# An antibody Fv against a LysR-family regulator

The starting design is an antibody Fv that sits on a mostly helical patch of its target, a LysR-family transcriptional regulator from Enterobacterales. All structures and binding outcomes here are computed rather than measured.

Target sequence: MSKDKAITLESLRVMDAIDRRGSFAAAADELNRVPSALSYTMQKLEEDLDVVLFDRSGHRTKFTNVGRMLLERGRILLEAADKLTSDAEALARGLGATYYDCV

Starting design: VH: QVQLQQSGPRLVRPSQTLSLTCAISGDSISSSTLRWSWIRQSPSRGLEWLGRTSYYSRFLNDYAVSVKSRITVNPDTSRNQFTLQLNSVTPEDTALYYCARVRIGFLEPNYAFDYWGQGTLVTVSS VL: QSALTQPASVSGSPGQSITISCTGTSSDVEDLYFLSWYQQHPDKAPKVLLYEATKRASGVSSRFSGSKSGNTASLTISGLQAEDQADYHCSSYASSPTWVFGGGTKLTVL

Co-folded model of the target and the binder:
Amino acid sequence: MSKDKAITLESLRVMDAIDRRGSFAAAADELNRVPSALSYTMQKLEEDLDVVLFDRSGHRTKFTNVGRMLLERGRILLEAADKLTSDAEALARGLGATYYDCV
Amino acid sequence: QVQLQQSGPRLVRPSQTLSLTCAISGDSISSSTLRWSWIRQSPSRGLEWLGRTSYYSRFLNDYAVSVKSRITVNPDTSRNQFTLQLNSVTPEDTALYYCARVRIGFLEPNYAFDYWGQGTLVTVSS
Amino acid sequence: QSALTQPASVSGSPGQSITISCTGTSSDVEDLYFLSWYQQHPDKAPKVLLYEATKRASGVSSRFSGSKSGNTASLTISGLQAEDQADYHCSSYASSPTWVFGGGTKLTVL
């Protein structure tokens, strides 16, 4: 069953932060949120996709093969979203720059 | 057309640093859909992945546990190349070294080494 | 010890079909979703044959096919030819994010 709410840019940014920071706690600190909010977001993503994204068998949290795949390909989506945002801002600056850039 | 061209010394003395370069043509080292690796091959251990560099807003490096304390992979965007540095080598580091590419494209990823350098046989002996 | 196990050698006669196995022995690789196969002739770099266990790389003959069952992937070469004599390697991307290779299989065409 396709779920168009299953993968969100927010969920991918949470995964990216967890990978870069090495823990849920450090990622939550970077994102200015509490660790339980990130855990909930990841649990909901796992439930919606019916997959396991994290291997919790050791002391450290690691991604599963599915989790690593989703993260790495998800980063391509995040880059595209960032490009879209920067292009929108550049068009707005062109208009704004024309209007009152000289002050 | 993608090409990976390797260069570097073929003889290194024990305890020194092994240094190899892989020059990329036909692709960009800063492409977010590609990953750039070093792999070596020896009769005793076969093919062995050593590490990679990849770009996502900045370069991220990942290394094999067996060499993590001794390895550095250095990307160079101005020359479109990446280097392997392996410190404190021993005769057990004698191997044929390759650089290789992986594609992680969004719609058509392969997760496989689809382009390889020509290989550089590095001998570690006194 | 490799997390991917291959037989050291296999042999076959021209025209036969042969199969090379690759068995995942650790949790990081045993699902074999990211498994790839490479052919390597003497003094040459490996060349990718298959990825995602069963998908042929561009330009690879349909005589090469892949399958998996449980924790074992198989490369099958049908219509064996003299130029198929080479070393064959399996490899898998793993979650830590590393790559592992099997020990390699030498195929002899008799």

Residues are numbered sequentially along each chain, without an antibody numbering scheme.

Heavy-chain R52 forms a salt bridge with target E72, S32 hydrogen-bonds to target E79, and Y56 rests against target R75 and L78. In CDR-H3, heavy-chain I104, F106, P109 and Y111 together cover target M69, E72, R73, I76 and L77. The light chain meets the target's F63–T64 loop and helical residues N65, R68 and M69, while light-chain Y93 hydrogen-bonds to target E72.

## Heavy-chain F106→L

Would the heavy-chain F106→L variant bind better or worse than the starting design? Better, by prediction.

Both residues at this CDR-H3 position make a backbone hydrogen bond to target R73 and nestle against I76 and L77, though leucine gives up the ring's packing against R73. A smaller aliphatic side chain may fit this hydrophobic patch more comfortably. The change is carried forward.

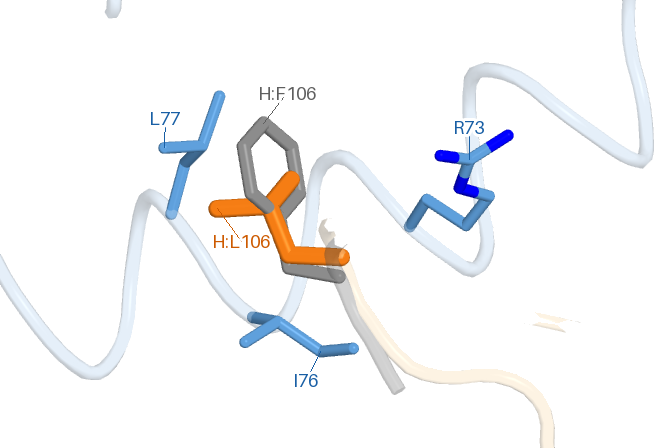
Heavy-chain F106→L is shown with the old side chain in gray, the new one in orange, and target R73, I76 and L77 in blue. Each close-up shows one of several predicted models, with close polar atoms joined by dashes; some don't hold up in repeat predictions, and the text doesn't count them.

## Light-chain D28→N

Would light-chain D28→N make the Fv bind any differently from the best design so far? No, predicted binding is essentially the same.

In the best design so far, this CDR-L1 aspartate forms a salt bridge with target K62 and a backbone hydrogen bond to N65. Asparagine keeps only the hydrogen bond, suggesting that the charge pair adds little. D28 stays.

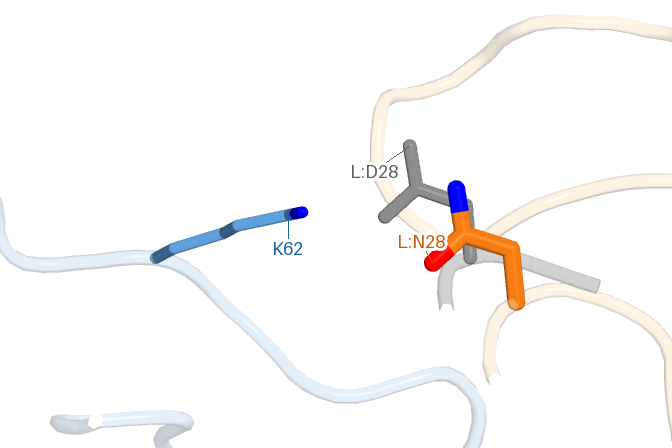
Light-chain D28→N is shown with target K62.

## Heavy-chain Y56→N and L107→W

Does binding get worse or better with heavy-chain Y56→N and L107→W? Worse, according to the prediction.

In CDR-H2, asparagine still meets target R75 but offers less surface than tyrosine. In CDR-H3, L107 grazes target R73, whereas tryptophan finds no lasting contact. Light-chain D28 also ends up near the like-charged target D55. Any of these could contribute, and neither change is kept.

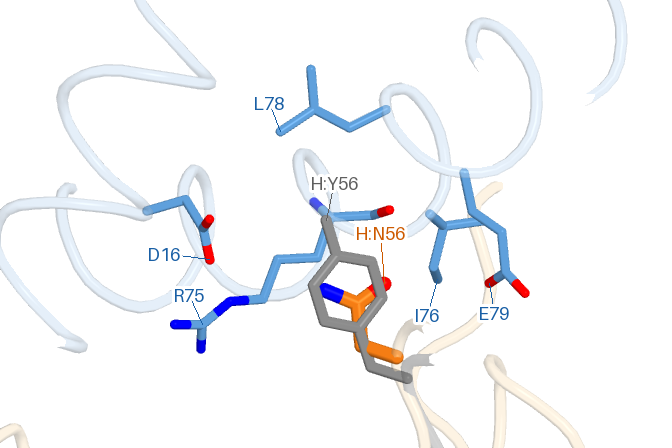
Heavy-chain Y56→N is shown with target D16, R75, I76, L78 and E79.

## Heavy-chain Y56→K and I104→R

Do heavy-chain Y56→K and I104→R leave affinity intact? No, predicted affinity drops sharply.

Y56 lies against target R75 and I104 against target E72, but the variant cannot be placed reliably, so its contacts are unknown. Adding positive charges near target R73 and R75 may be unfavorable despite the nearby acids. The effects of the changes cannot be separated, and both are dropped.

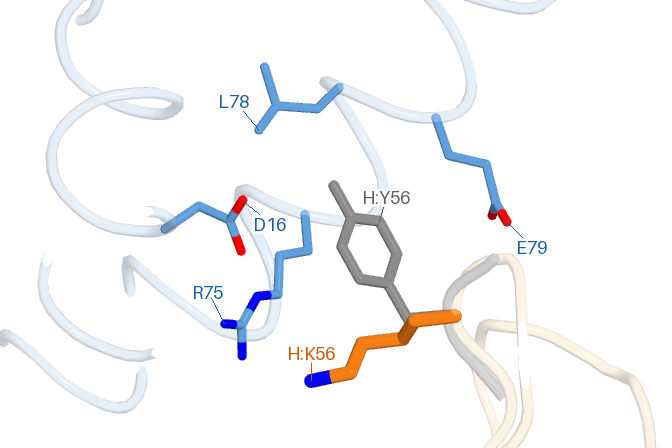
Heavy-chain Y56→K is laid onto the earlier design's pose, beside target D16, R75, L78 and E79.

## Heavy-chain S32→T and R52→T

Could heavy-chain S32→T and R52→T strengthen binding? No, they are predicted to weaken it greatly.

No dependable binding arrangement emerges. Threonine at 32 retains a hydroxyl like the one serine offers target E79, but threonine at 52 cannot replace arginine's salt bridge with target E72. That loss is a plausible cause, although this pair does not isolate it. Neither change is kept.

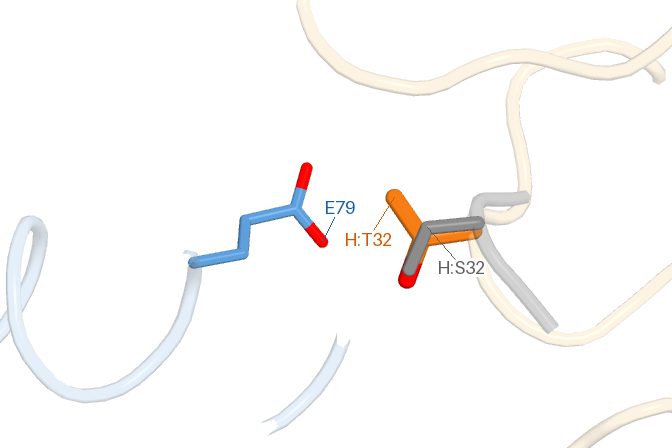
Heavy-chain S32→T is laid onto the earlier design's pose, beside target E79.

## Heavy-chain S32→R and L106→F

Is it true that heavy-chain S32→R and L106→F would impair recognition of the target? True, modelled recognition is severely impaired.

S32 hydrogen-bonds to target E79 and L106 sits against target I76 and L77, while the variant's placement is uncertain. Restoring phenylalanine undoes the earlier gain, yet the starting design docks with that residue. This suggests that bulky arginine adds trouble of its own in CDR-H1. Both changes are set aside.

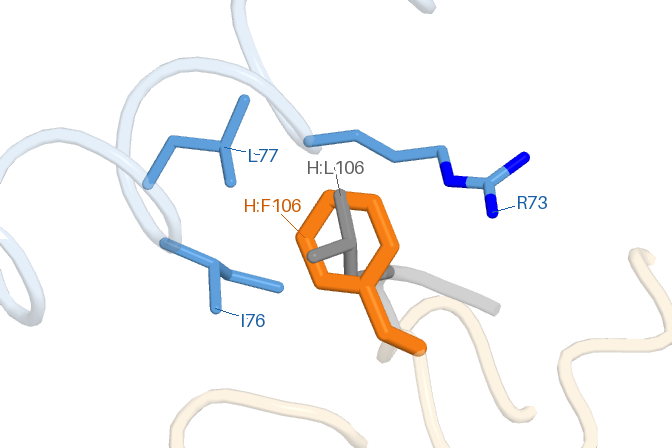
Heavy-chain L106→F is shown with target R73, I76 and L77.

## Heavy-chain I104→M

Would heavy-chain I104→M bind better or worse than the best design so far? Its computed binding is worse.

Both side chains lie against target E72, so the contacts do not explain the loss. Branched isoleucine may hold CDR-H3 in shape better than flexible methionine does. I104 stays.

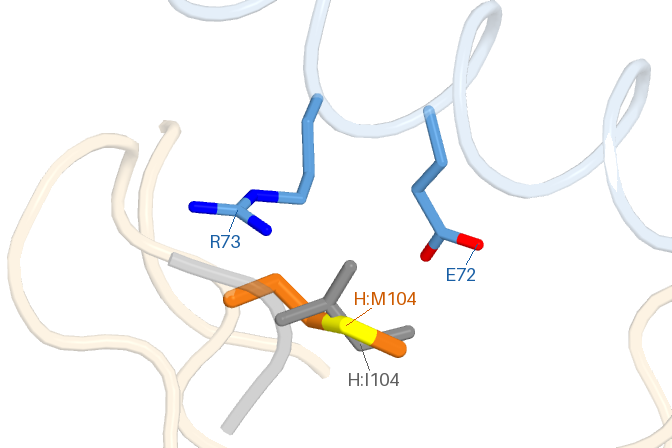
Heavy-chain I104→M is shown with target E72 and R73.

## Heavy-chain Y56→A

Would heavy-chain Y56→A alter how strongly the Fv binds? Yes, it is expected to bind more weakly.

Alanine still touches target R75, and heavy-chain R35 gains a salt bridge with target E72, but these do not make up for the change. Since Y56 alone is replaced, the result points to tyrosine itself, probably because its broad ring covers the long arginine side chain better than a methyl group can. Y56 is retained.

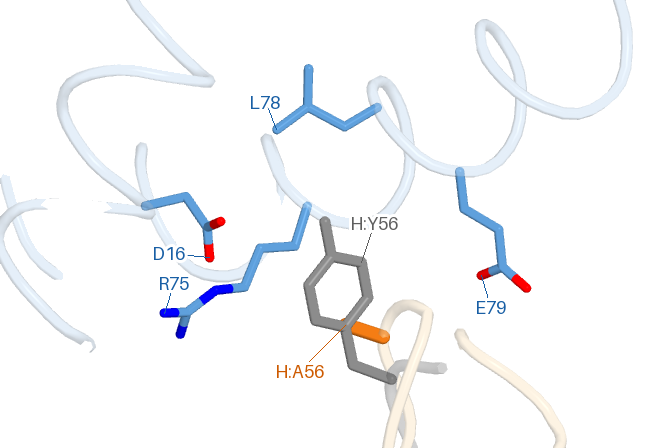
Heavy-chain Y56→A is shown with target D16, R75, L78 and E79.

## Heavy-chain S54→R

Does binding get worse or better with heavy-chain S54→R? Far worse, the prediction says.

This CDR-H2 serine has no stable contact with the target, yet with arginine the Fv has no convincing placement. Position 54 lies between heavy-chain R52 and Y56, so a long, positive side chain might crowd them or repel target R75. Even a position without contacts can restrict what fits. S54 stays.

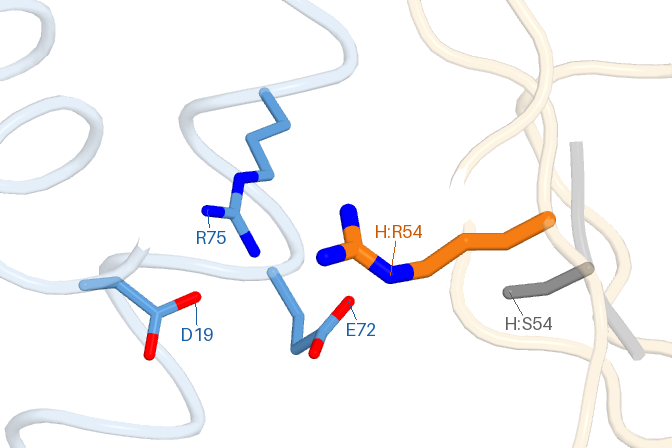
Heavy-chain S54→R is shown with target D19, E72 and R75.

## Light-chain A94→T

Does light-chain A94→T leave affinity as it is? No, predicted affinity increases.

In CDR-L3, alanine only brushes target N65, while threonine brushes R68 as well. Such faint contacts hardly explain the gain. The branched side chain may fill a little space or steady its light-chain neighbors Y93 and S95, which both hydrogen-bond to the target. The change joins heavy-chain L106 in the best design so far.

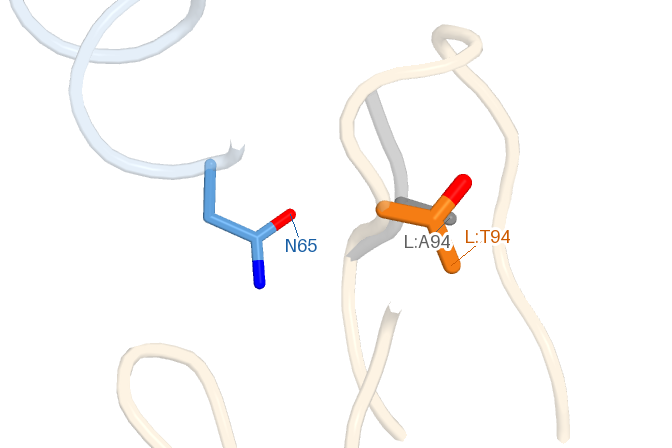
Light-chain A94→T is shown with target N65.

## Heavy-chain T33→S

Could heavy-chain T33→S boost binding? No, binding is expected to stay level.

Either residue at this CDR-H1 position makes only glancing contact with target I76. Serine keeps the hydroxyl and loses a methyl group, which appears to matter little here. T33 remains.

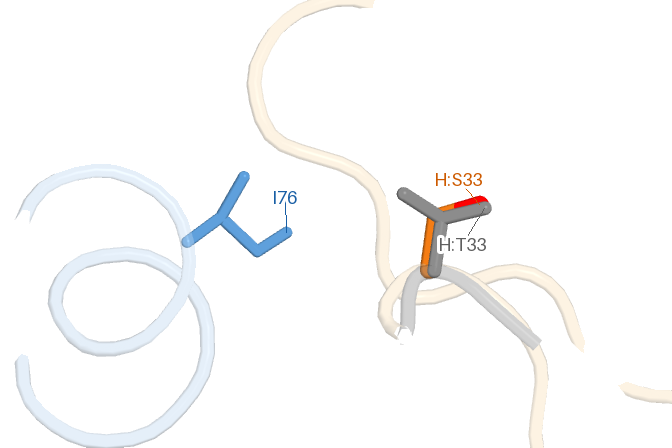
Heavy-chain T33→S is shown with target I76.

## Heavy-chain R52→Y and L107→D

Is it true that heavy-chain R52→Y and L107→D would impair recognition? True, predicted recognition is far poorer.

The variant has no trustworthy pose to inspect. Tyrosine cannot supply the positive charge that R52 pairs with target E72, and aspartate puts a charge where L107 lightly touches target R73. Losing the salt bridge would fit both this result and the one with R52→T, though each involves a second change. Neither change is carried forward.

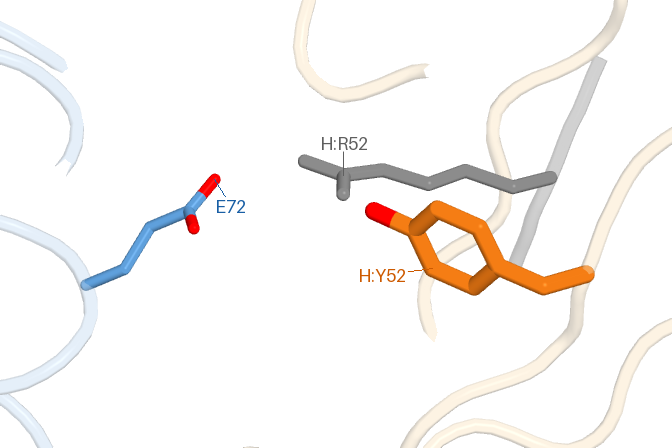
Heavy-chain R52→Y is shown with target E72.

## Light-chain V29→L

Would light-chain V29→L bind better or worse than the best design so far? Neither; modelled binding is about the same.

This CDR-L1 valine just reaches target N65, and leucine makes no persistent contact. So marginal a touch seems dispensable. V29 stays.

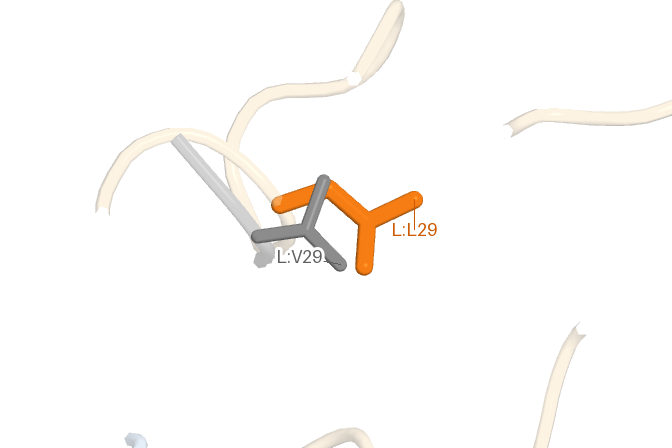
Light-chain V29→L is shown with no target residue close enough to draw.

## Heavy-chain Y56→D and light-chain F34→Q

Would heavy-chain Y56→D with light-chain F34→Q make the Fv bind any differently? Yes, much more weakly, by prediction.

The pair removes the ring against target R75 and the ring against target N65 and M69, and no reliable complex results. Smaller polar side chains probably replace that packing poorly, even though aspartate could in principle pair with arginine. The share due to each change is unknown, and both are dropped.

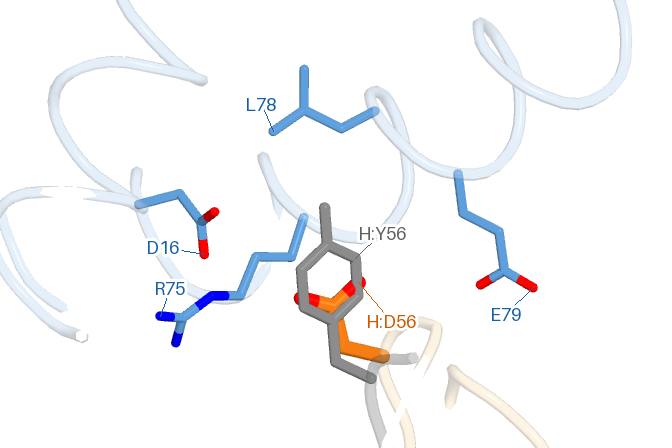
Heavy-chain Y56→D is shown with target D16, R75, L78 and E79.

## Heavy-chain P109→Y and N110→M

Does binding get worse or better with heavy-chain P109→Y and N110→M? Better, according to the prediction.

Tyrosine, like proline before it, rests against target R73, while neither residue at 110 makes steady contact. Heavy-chain I104 now also lies against R73. An aromatic face may suit the arginine, or the pair may reshape CDR-H3 favorably, but neither change can be credited alone. Both are carried forward.

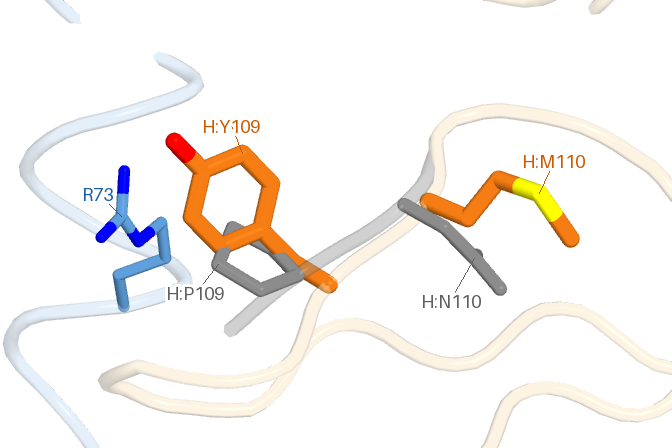
Heavy-chain P109→Y and N110→M are shown with target R73.

## The resulting design

The best design overall combines heavy-chain F106→L, P109→Y and N110→M with light-chain A94→T. It is predicted to bind far better than the start, with moderate confidence in the modelled interface.

Final design: VH: QVQLQQSGPRLVRPSQTLSLTCAISGDSISSSTLRWSWIRQSPSRGLEWLGRTSYYSRFLNDYAVSVKSRITVNPDTSRNQFTLQLNSVTPEDTALYYCARVRIGLLEYMYAFDYWGQGTLVTVSS VL: QSALTQPASVSGSPGQSITISCTGTSSDVEDLYFLSWYQQHPDKAPKVLLYEATKRASGVSSRFSGSKSGNTASLTISGLQAEDQADYHCSSYTSSPTWVFGGGTKLTVL

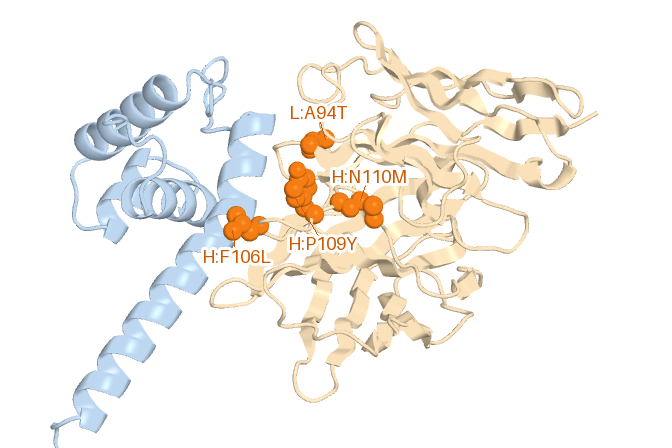
The whole final complex shows the target in pale blue and the binder in pale orange, with side chains that differ from the start as orange spheres.

## What this target wants from a binder

Along the target helix, the predictions favor leucine over phenylalanine at heavy-chain 106, facing target I76 and L77. They also favor tyrosine at heavy-chain 56 against target R75, and isoleucine over methionine at heavy-chain 104. Heavy-chain Y109, against target R73, is favored together with M110.

The target's acidic E72 and E79 appear to want a positive partner at heavy-chain 52 and a small hydrogen-bonding one at heavy-chain 32, respectively, although that evidence comes from paired changes.

On the light chain, the predictions favor threonine over alanine at 94. The best design also keeps light-chain F34 against target N65 and M69, Y93 against target R68 and E72, and S95 on the target loop, though none of these is tested alone. Conservative changes at light-chain 28 and 29 and heavy-chain 33 make little predicted difference.

The predictions argue against shrinking heavy-chain Y56 or placing arginine at heavy-chain 54. Less directly, they also disfavor removing the charge at heavy-chain 52, introducing charge at heavy-chain 32, 56 or 104, and giving up the ring at light-chain 34.